# Designing a minibinder against CheX

The target is the chemotaxis protein CheX from Metabacillus.

Target sequence: MSATDLKIVTTIQEAMMNSIKQIIPLQTVKVDSKTGSKEITLNFAVLVGLTGEIKGKILYKGEVSLFSSVGNIMFGMEIEGDMLKSFAGELGNMISGGFCTNVSANGMTVDITSPTILDGNSTISGFKEAVELDVLFQNNETLNIAVMID

Starting binder sequence: NKIFEYFEIFLELLEKDPGDPESLLDRAKNLKKFLEEMYDYIIEHAKENGYSEEETKKFLKELFKRLEKYIEELEDKYEEEKKRR

Modelled complex:
């Protein structure tokens, strides 16, 4: 990995983590990262398109219970079914927007597209690189983020 | 009230985003639609937790007003940007 590639990966990791910490009202306990995956499997996720100087997709993978827990903290109520999917989409939109703002501060211009909810056993492939973060929160829920670069 | 804190955070993040006016306009409209979908749930939840319905409606009115003003600003920027092409 070249020095430029390492700087880009580090920028992506930091920008994403700063956005997650700003928006998700749960303390992070542990963060693991990796690169080099060629495909990603999921059962429930939010997919957000990424355009501009970085082209690809951002995937927010987690159990329904993670998104329900975040919604419960934010709104003080149990959000289920279609409303939970709407909430998860908006949460992904806001985290991705914050990510774009943070990446812009490092001189890279990116933008996002409308979120898609993925509900069901799926596999995503066809990207050139993936920058992944596995975030463990204080409530023992996990969010797995993949910034997939074309 | 935590509900309003999180919507205020969402608005602040959107307002600070240096993105393209067209993209920001779409995102602002989506946030407005989400707030509209959540309106009755927010009222009912506030009542269940002992918060005044009148006070809750006042906060929601202010959130909508702020979001609508921002959407108008973005619409103006988008039209101005189109004229430059």
């Amino acid at each position: 990995m070249s020095a430029t590639d390492l700087k880009i990966v580090t920028t992506i990791q930091e920008a994403m983590m700063n956005s997650i910490k700003q928006i998700i009202p749960l303390q992070t306990v542990k963060v693991d990262s990796k690169t080099g995956s060629k495909e990603i499997t999921l059962n429930f996720a939010v997919l957000v398109g990424l355009t501009g100087e970085i082209k690809g997709k951002i995937l927010y993978k987690g159990e329904v219970s993670l998104f329900s827990s975040v919604g419960n903290i934010m709104f003080g109520m149990e959000i289920e079914g279609d409303m939970l999917k709407s909430f998860a989409g908006e949460l992904g939109n806001m985290i991705s927007g914050g990510f774009c703002t943070n990446v812009s501060a490092n001189g890279m211009t990116v933008d996002i597209t409308s979120p898609t909810i993925l509900d069901g056993n799926s596999t995503i492939s066809g990207f050139k690189e993936a920058v992944e973060l596995d975030v463990l929160f204080q409530n023992n829920e996990t969010l797995n983020i993949a910034v997939m670069i074309d | 009230n935590k509900i309003f804190e999180y919507f205020e955070i969402f608005l602040e993040l959107l307002e600070k985003d240096p993105g393209d006016p067209e993209s920001l306009l779409d995102r602002a409209k989506n946030l407005k639609k989400f707030l509209e979908e959540m309106y009755d749930y927010i009222i009912e939840h506030a009542k269940e937790n002992g918060y005044s319905e009148e006070e809750t409606k006042k906060f929601l009115k202010e959130l909508f007003k702020r979001l609508e003003k921002y959407i108008e600003e973005l619409e103006d920027k988008y039209e101005e940007e189109k004229k430059r092409r």

Every structure and every change in binding described here comes from computation, and none has been checked by measurement.

## The face of helix 2

We begin with N30Y, in the binder's second helix, which is predicted to strengthen binding greatly. The asparagine only grazes the target's E90 and S114. The tyrosine lies against target G89, E90 and P115 and hydrogen-bonds to the backbone of S86. Glycine has no side chain, so G89 probably leaves room for a broad ring to settle on the target helix. This design becomes the parent, the best so far, on which we build until another beats it.

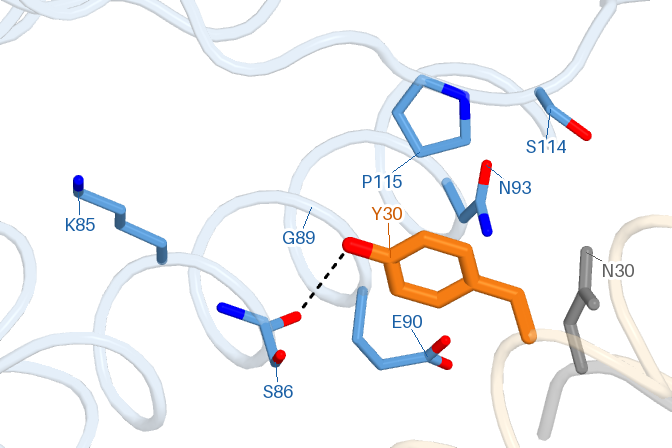
N30Y near target S86, G89, E90 and P115, with the old side chain in gray, the new one in orange and target residues in blue. These views use one predicted model apiece and draw its polar contacts as dashes; the discussion ignores those that don't recur across predictions.

One turn along, F34E is predicted to weaken binding severely. The phenylalanine nestles among the target's F75, S86, F87 and E90. With glutamate, the binder cannot be placed reliably, so we have no new contacts to read. Presumably a charge is a poor replacement for a ring among aromatic neighbours, especially beside another glutamate. We keep F34.

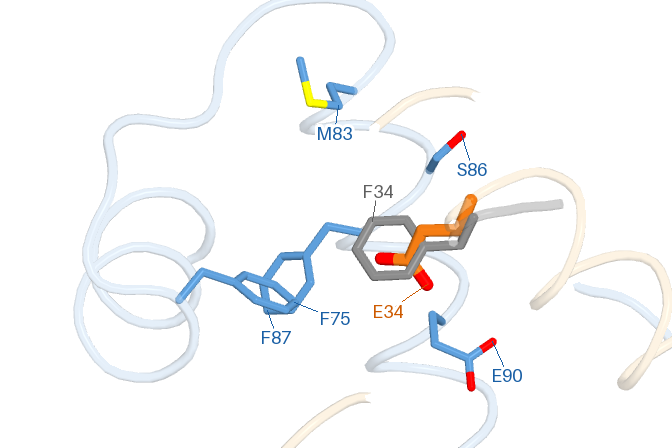
F34E with target F75, S86, F87 and E90.

## Helix 1 and the loop beyond it

L13F, in the first helix, leaves predicted binding about the same. The leucine touches target M94, and the phenylalanine reaches I23 and G98 as well. Notice that touching more of the target need not improve a design. The parent stays.

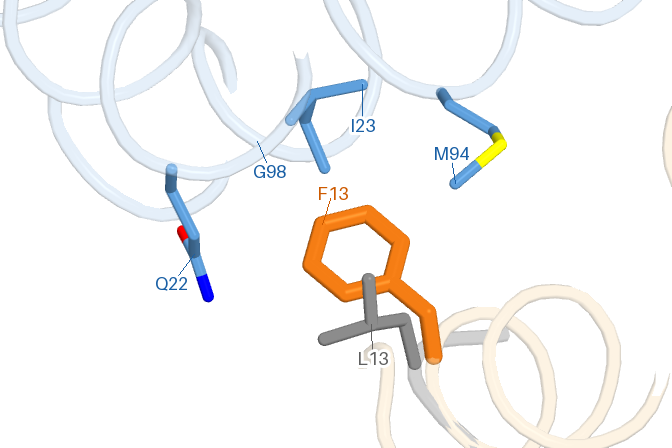
L13F with target I23, M94 and G98.

The next step, P18A in the loop between helices 1 and 2, is predicted to strengthen binding. Proline makes only glancing contact with target T101, whereas the alanine's backbone hydrogen-bonds to it. Proline lacks a backbone NH and restricts the chain, so replacing it may let the loop fit better. Nearby, binder D17 meets target G97 and binder S23 hydrogen-bonds to target D111, although binder D20 also comes close to that like charge. We carry A18 forward.

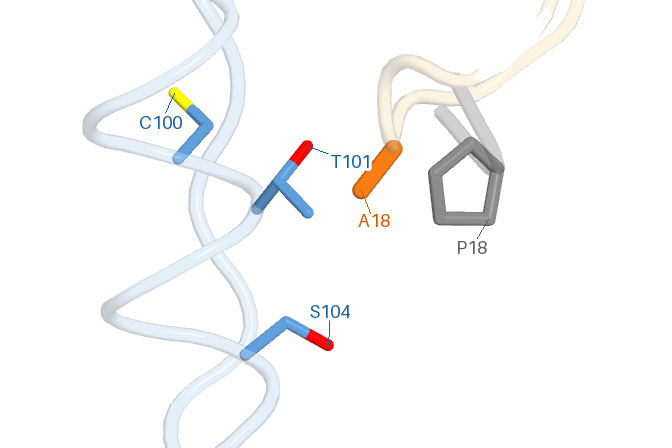
P18A with target C100, T101 and S104.

Now take A18Q in the loop together with R27V in helix 2, a pair predicted to weaken binding sharply. Q18 has no lasting contact with the target, so the bond to T101 is gone. V27 touches target I112 and T113 but cannot make the arginine's salt bridge to D111. Binder F10 also shifts away from target M74 and F75. Either substitution could be responsible, or both, and neither is kept.

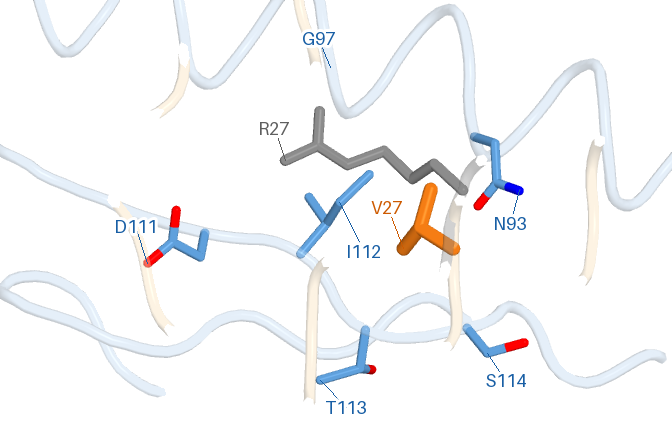
R27V with target D111, I112 and T113.

## The methionine patch

Farther along helix 2, Y41A has no clear effect on predicted binding. Tyrosine and alanine both touch target M83, which suggests the large ring is dispensable. Elsewhere, binder D17 gains a hydrogen bond to target T101, while binder S23 and R27 lose their polar links to target D111, so gains and losses may offset each other. The parent is unchanged.

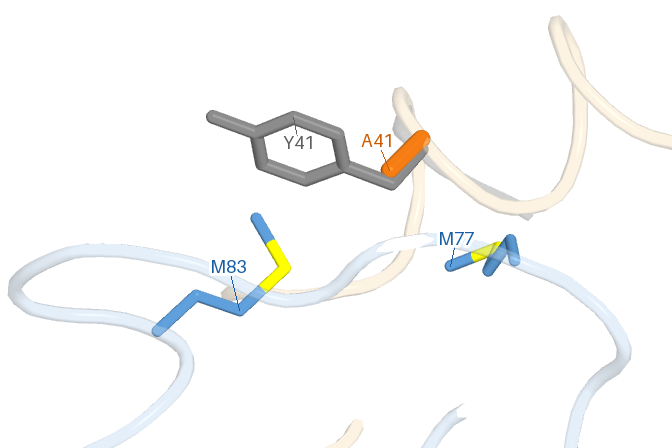
Y41A with target M77 and M83.

With M38I, in the same helix, predicted binding again holds level. The methionine rests against target F75, M77, I79 and M83. Isoleucine keeps all but I79, and binder Y41 and I42 come into contact with target M77. This greasy patch seems to accept either hydrophobic shape. We stay with M38.

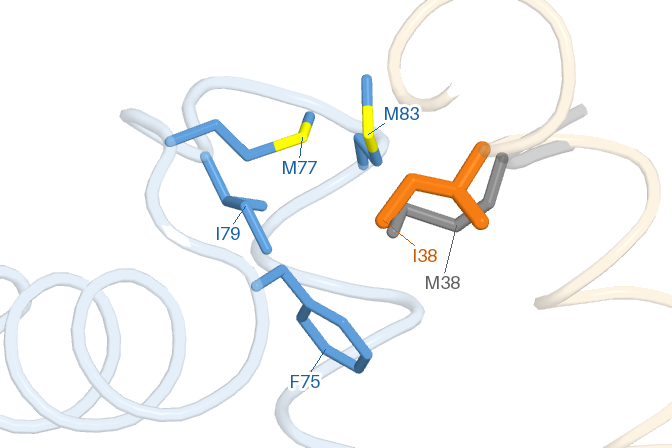
M38I with target F75, M77, I79 and M83.

## Around target D111 and M74

R27K keeps the positive charge in helix 2 and is predicted to weaken binding. Lysine still touches target I112, but the salt bridge to D111 disappears, as does the bond from binder A18 to target T101. Arginine's longer reach and broad, flat tip probably suit this site in a way that charge alone does not. R27 stays.

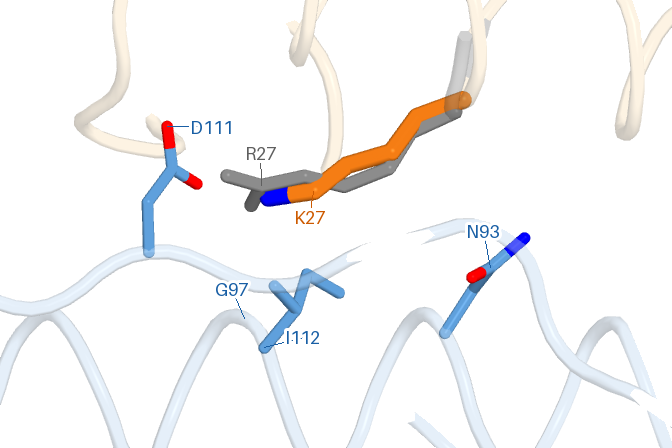
R27K with target N93, G97, D111 and I112.

Next come Y6T in helix 1 and D17Q in the loop, which together are predicted to strengthen binding. The threonine gives up the tyrosine's contact with target P25, stays against M74 and F75, and hydrogen-bonds to the backbone of M74. The glutamine keeps the aspartate's contact with target G97 and adds a hydrogen bond to the backbone of M94.

Both new side chains thus find main-chain partners, a plausible source of the gain, though we cannot divide the credit. Binder K2 and I3 also reach target F75 and M77, respectively. Binder Y30 loses its bond to target S86, so that bond appears optional. This design becomes the parent.

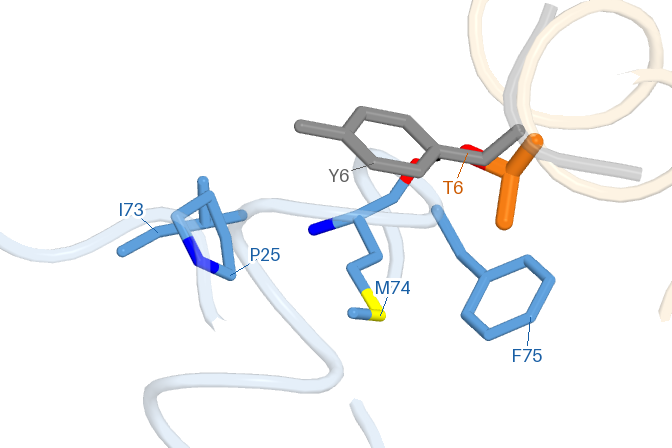
Y6T with target P25, I73, M74 and F75.

## Along the length of helix 2

I42V is predicted neither to strengthen nor to weaken binding appreciably. Neither side chain has a persistent contact with the target here, so trimming a carbon plausibly matters little. We leave it behind.

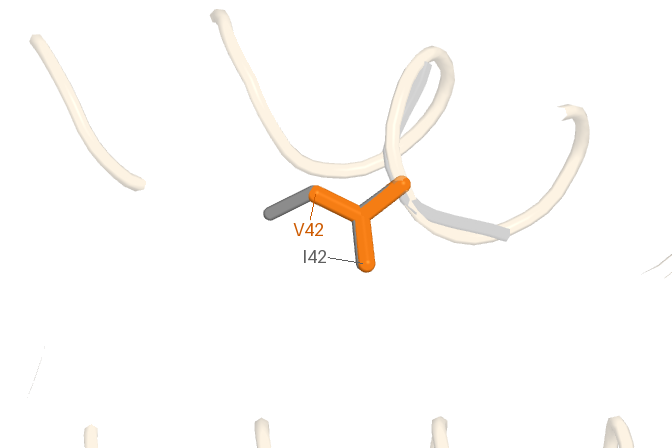
I42V, with no target residue close enough to be drawn.

For L31H, the prediction is also about even with the parent. Leucine leans on target E90, and histidine does the same while adding a hydrogen bond to it. Meanwhile binder Q17 loses its bond to target M94. That loss, or the cost of taking polar groups out of water, may cancel the gain. L31 remains.

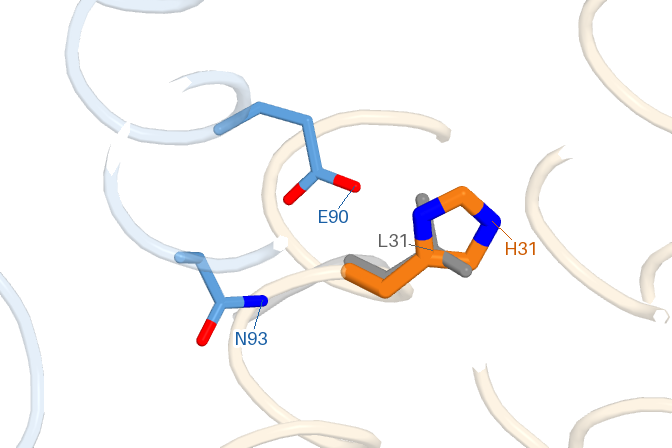
L31H with target E90 and N93.

E37H makes no real difference to predicted binding. Glutamate hydrogen-bonds to target S86. Histidine preserves that bond and also lies against S86 and D82, but the added contact brings no evident benefit, and we keep the parent.

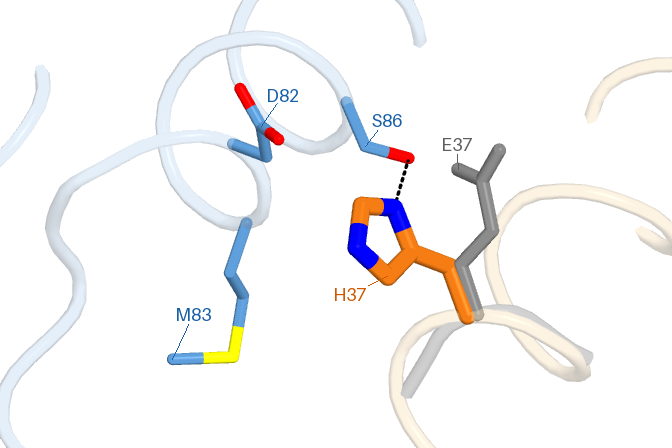
E37H with target D82, M83 and S86.

Near the start of the helix, S23D is predicted to weaken binding. The serine hydrogen-bonds to target D111 and to the backbone of I112. Aspartate loses both bonds and puts a negative charge beside D111, where binder D20 already sits. Lost bonding and repulsion are the likely causes, and the substitution is dropped.

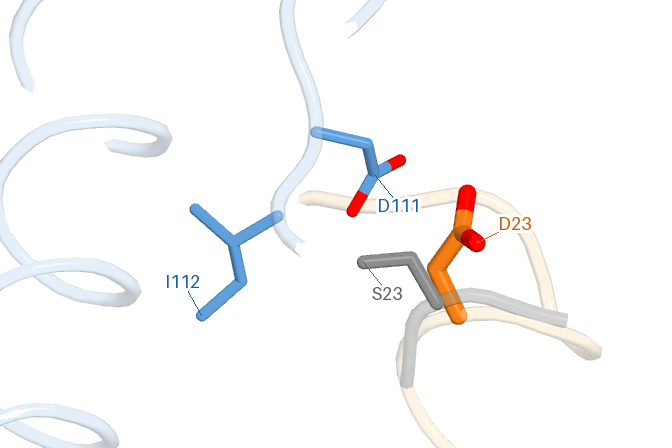
S23D with target D111 and I112.

## The margins and the polar contacts

Pairing I9F in helix 1 with Y70L in helix 3 leaves predicted binding essentially where it was. I9 has no stable target contact, while F9 reaches the target's I23 and M74. Position 70 stays off the interface with either residue. The contacts do not explain why the new packing brings no gain, and neither substitution is carried forward.

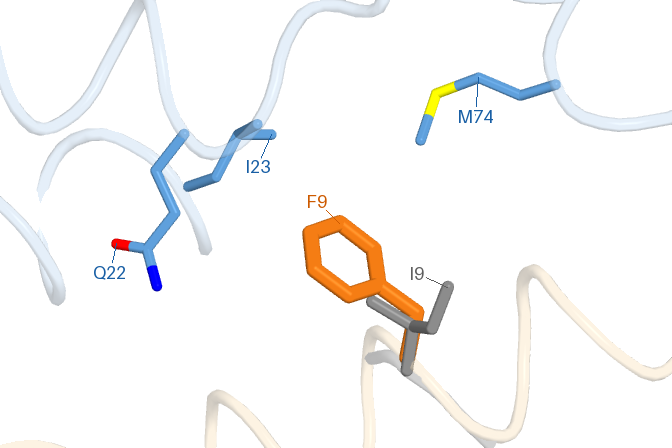
I9F with target Q22, I23 and M74.

We return to R27K, now on the parent containing T6 and Q17, and it is again predicted to weaken binding. Here the arginine touches target N93, G97 and I112, makes a backbone hydrogen bond to N93 and forms the salt bridge to D111. Lysine retains only the packing against N93 and I112. Seeing this on two parents supports a specific role for arginine, so we keep it.

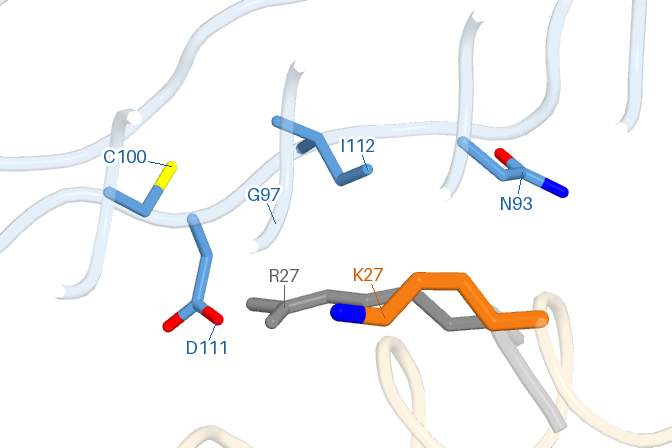
R27K with target N93, G97, D111 and I112.

E37D shortens an acidic side chain in helix 2, with little change in predicted binding. Aspartate holds the glutamate's hydrogen bond to target S86 and sits against that residue. All three side chains seen at position 37 make this bond, which may explain the tolerance. The parent stands.

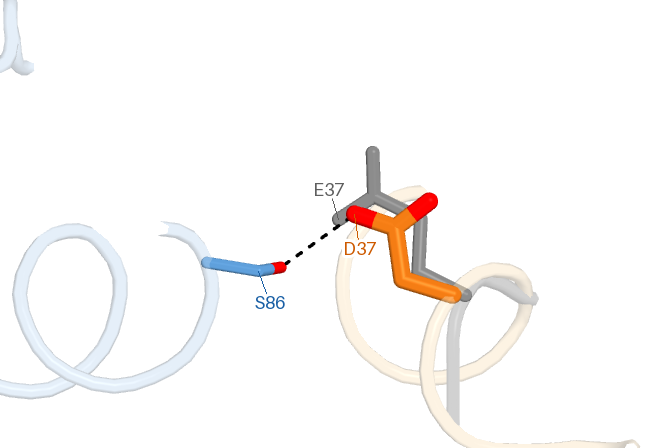
E37D with target S86.

## The whole interface

The best design overall carries Y6T, D17Q, P18A and N30Y. It is predicted to bind much more strongly than the starting design, and its interface is modelled with confidence.

Final binder sequence: NKIFETFEIFLELLEKQAGDPESLLDRAKYLKKFLEEMYDYIIEHAKENGYSEEETKKFLKELFKRLEKYIEELEDKYEEEKKRR

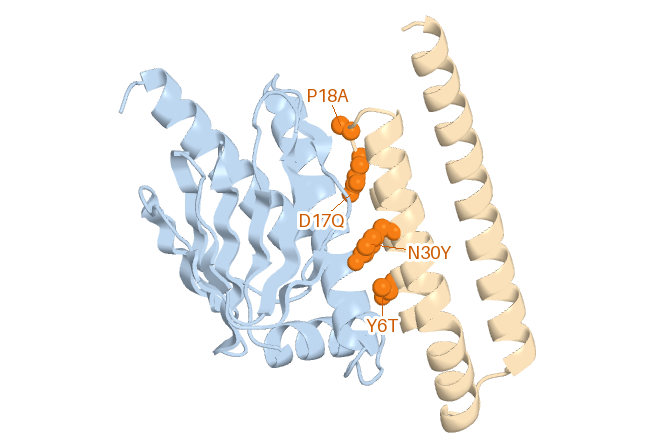
The whole final complex, with the target in pale blue, the binder in pale orange and the side chains that differ from the start as orange spheres.

So what does CheX want from a binder? The predictions favor an aromatic centre on helix 2, with binder F34 against target F75 and F87, and binder Y30 over target G89, E90 and P115. In helix 1, binder I3, F7 and F10 also gather around target F75, though these positions were never varied.

Around that centre, the predictions favor well-placed polar groups. Target D111 is best met by the binder's small hydroxyl at S23 and arginine at position 27. In the binder's loop, alanine at 18 is preferred to proline and offers its backbone to target T101. Binder T6 and Q17, supported only as a pair, bond to the target's backbone at M74 and M94.

Other binder positions look more forgiving. Positions 13 and 38 accept either hydrophobic residue tried, 31 takes leucine or histidine, 37 takes several hydrogen-bonding side chains, and 41 and 42 can be smaller. The changes to avoid, according to the predictions, are an acid at 34 or 23, lysine in place of R27, and the combination of Q18 with V27.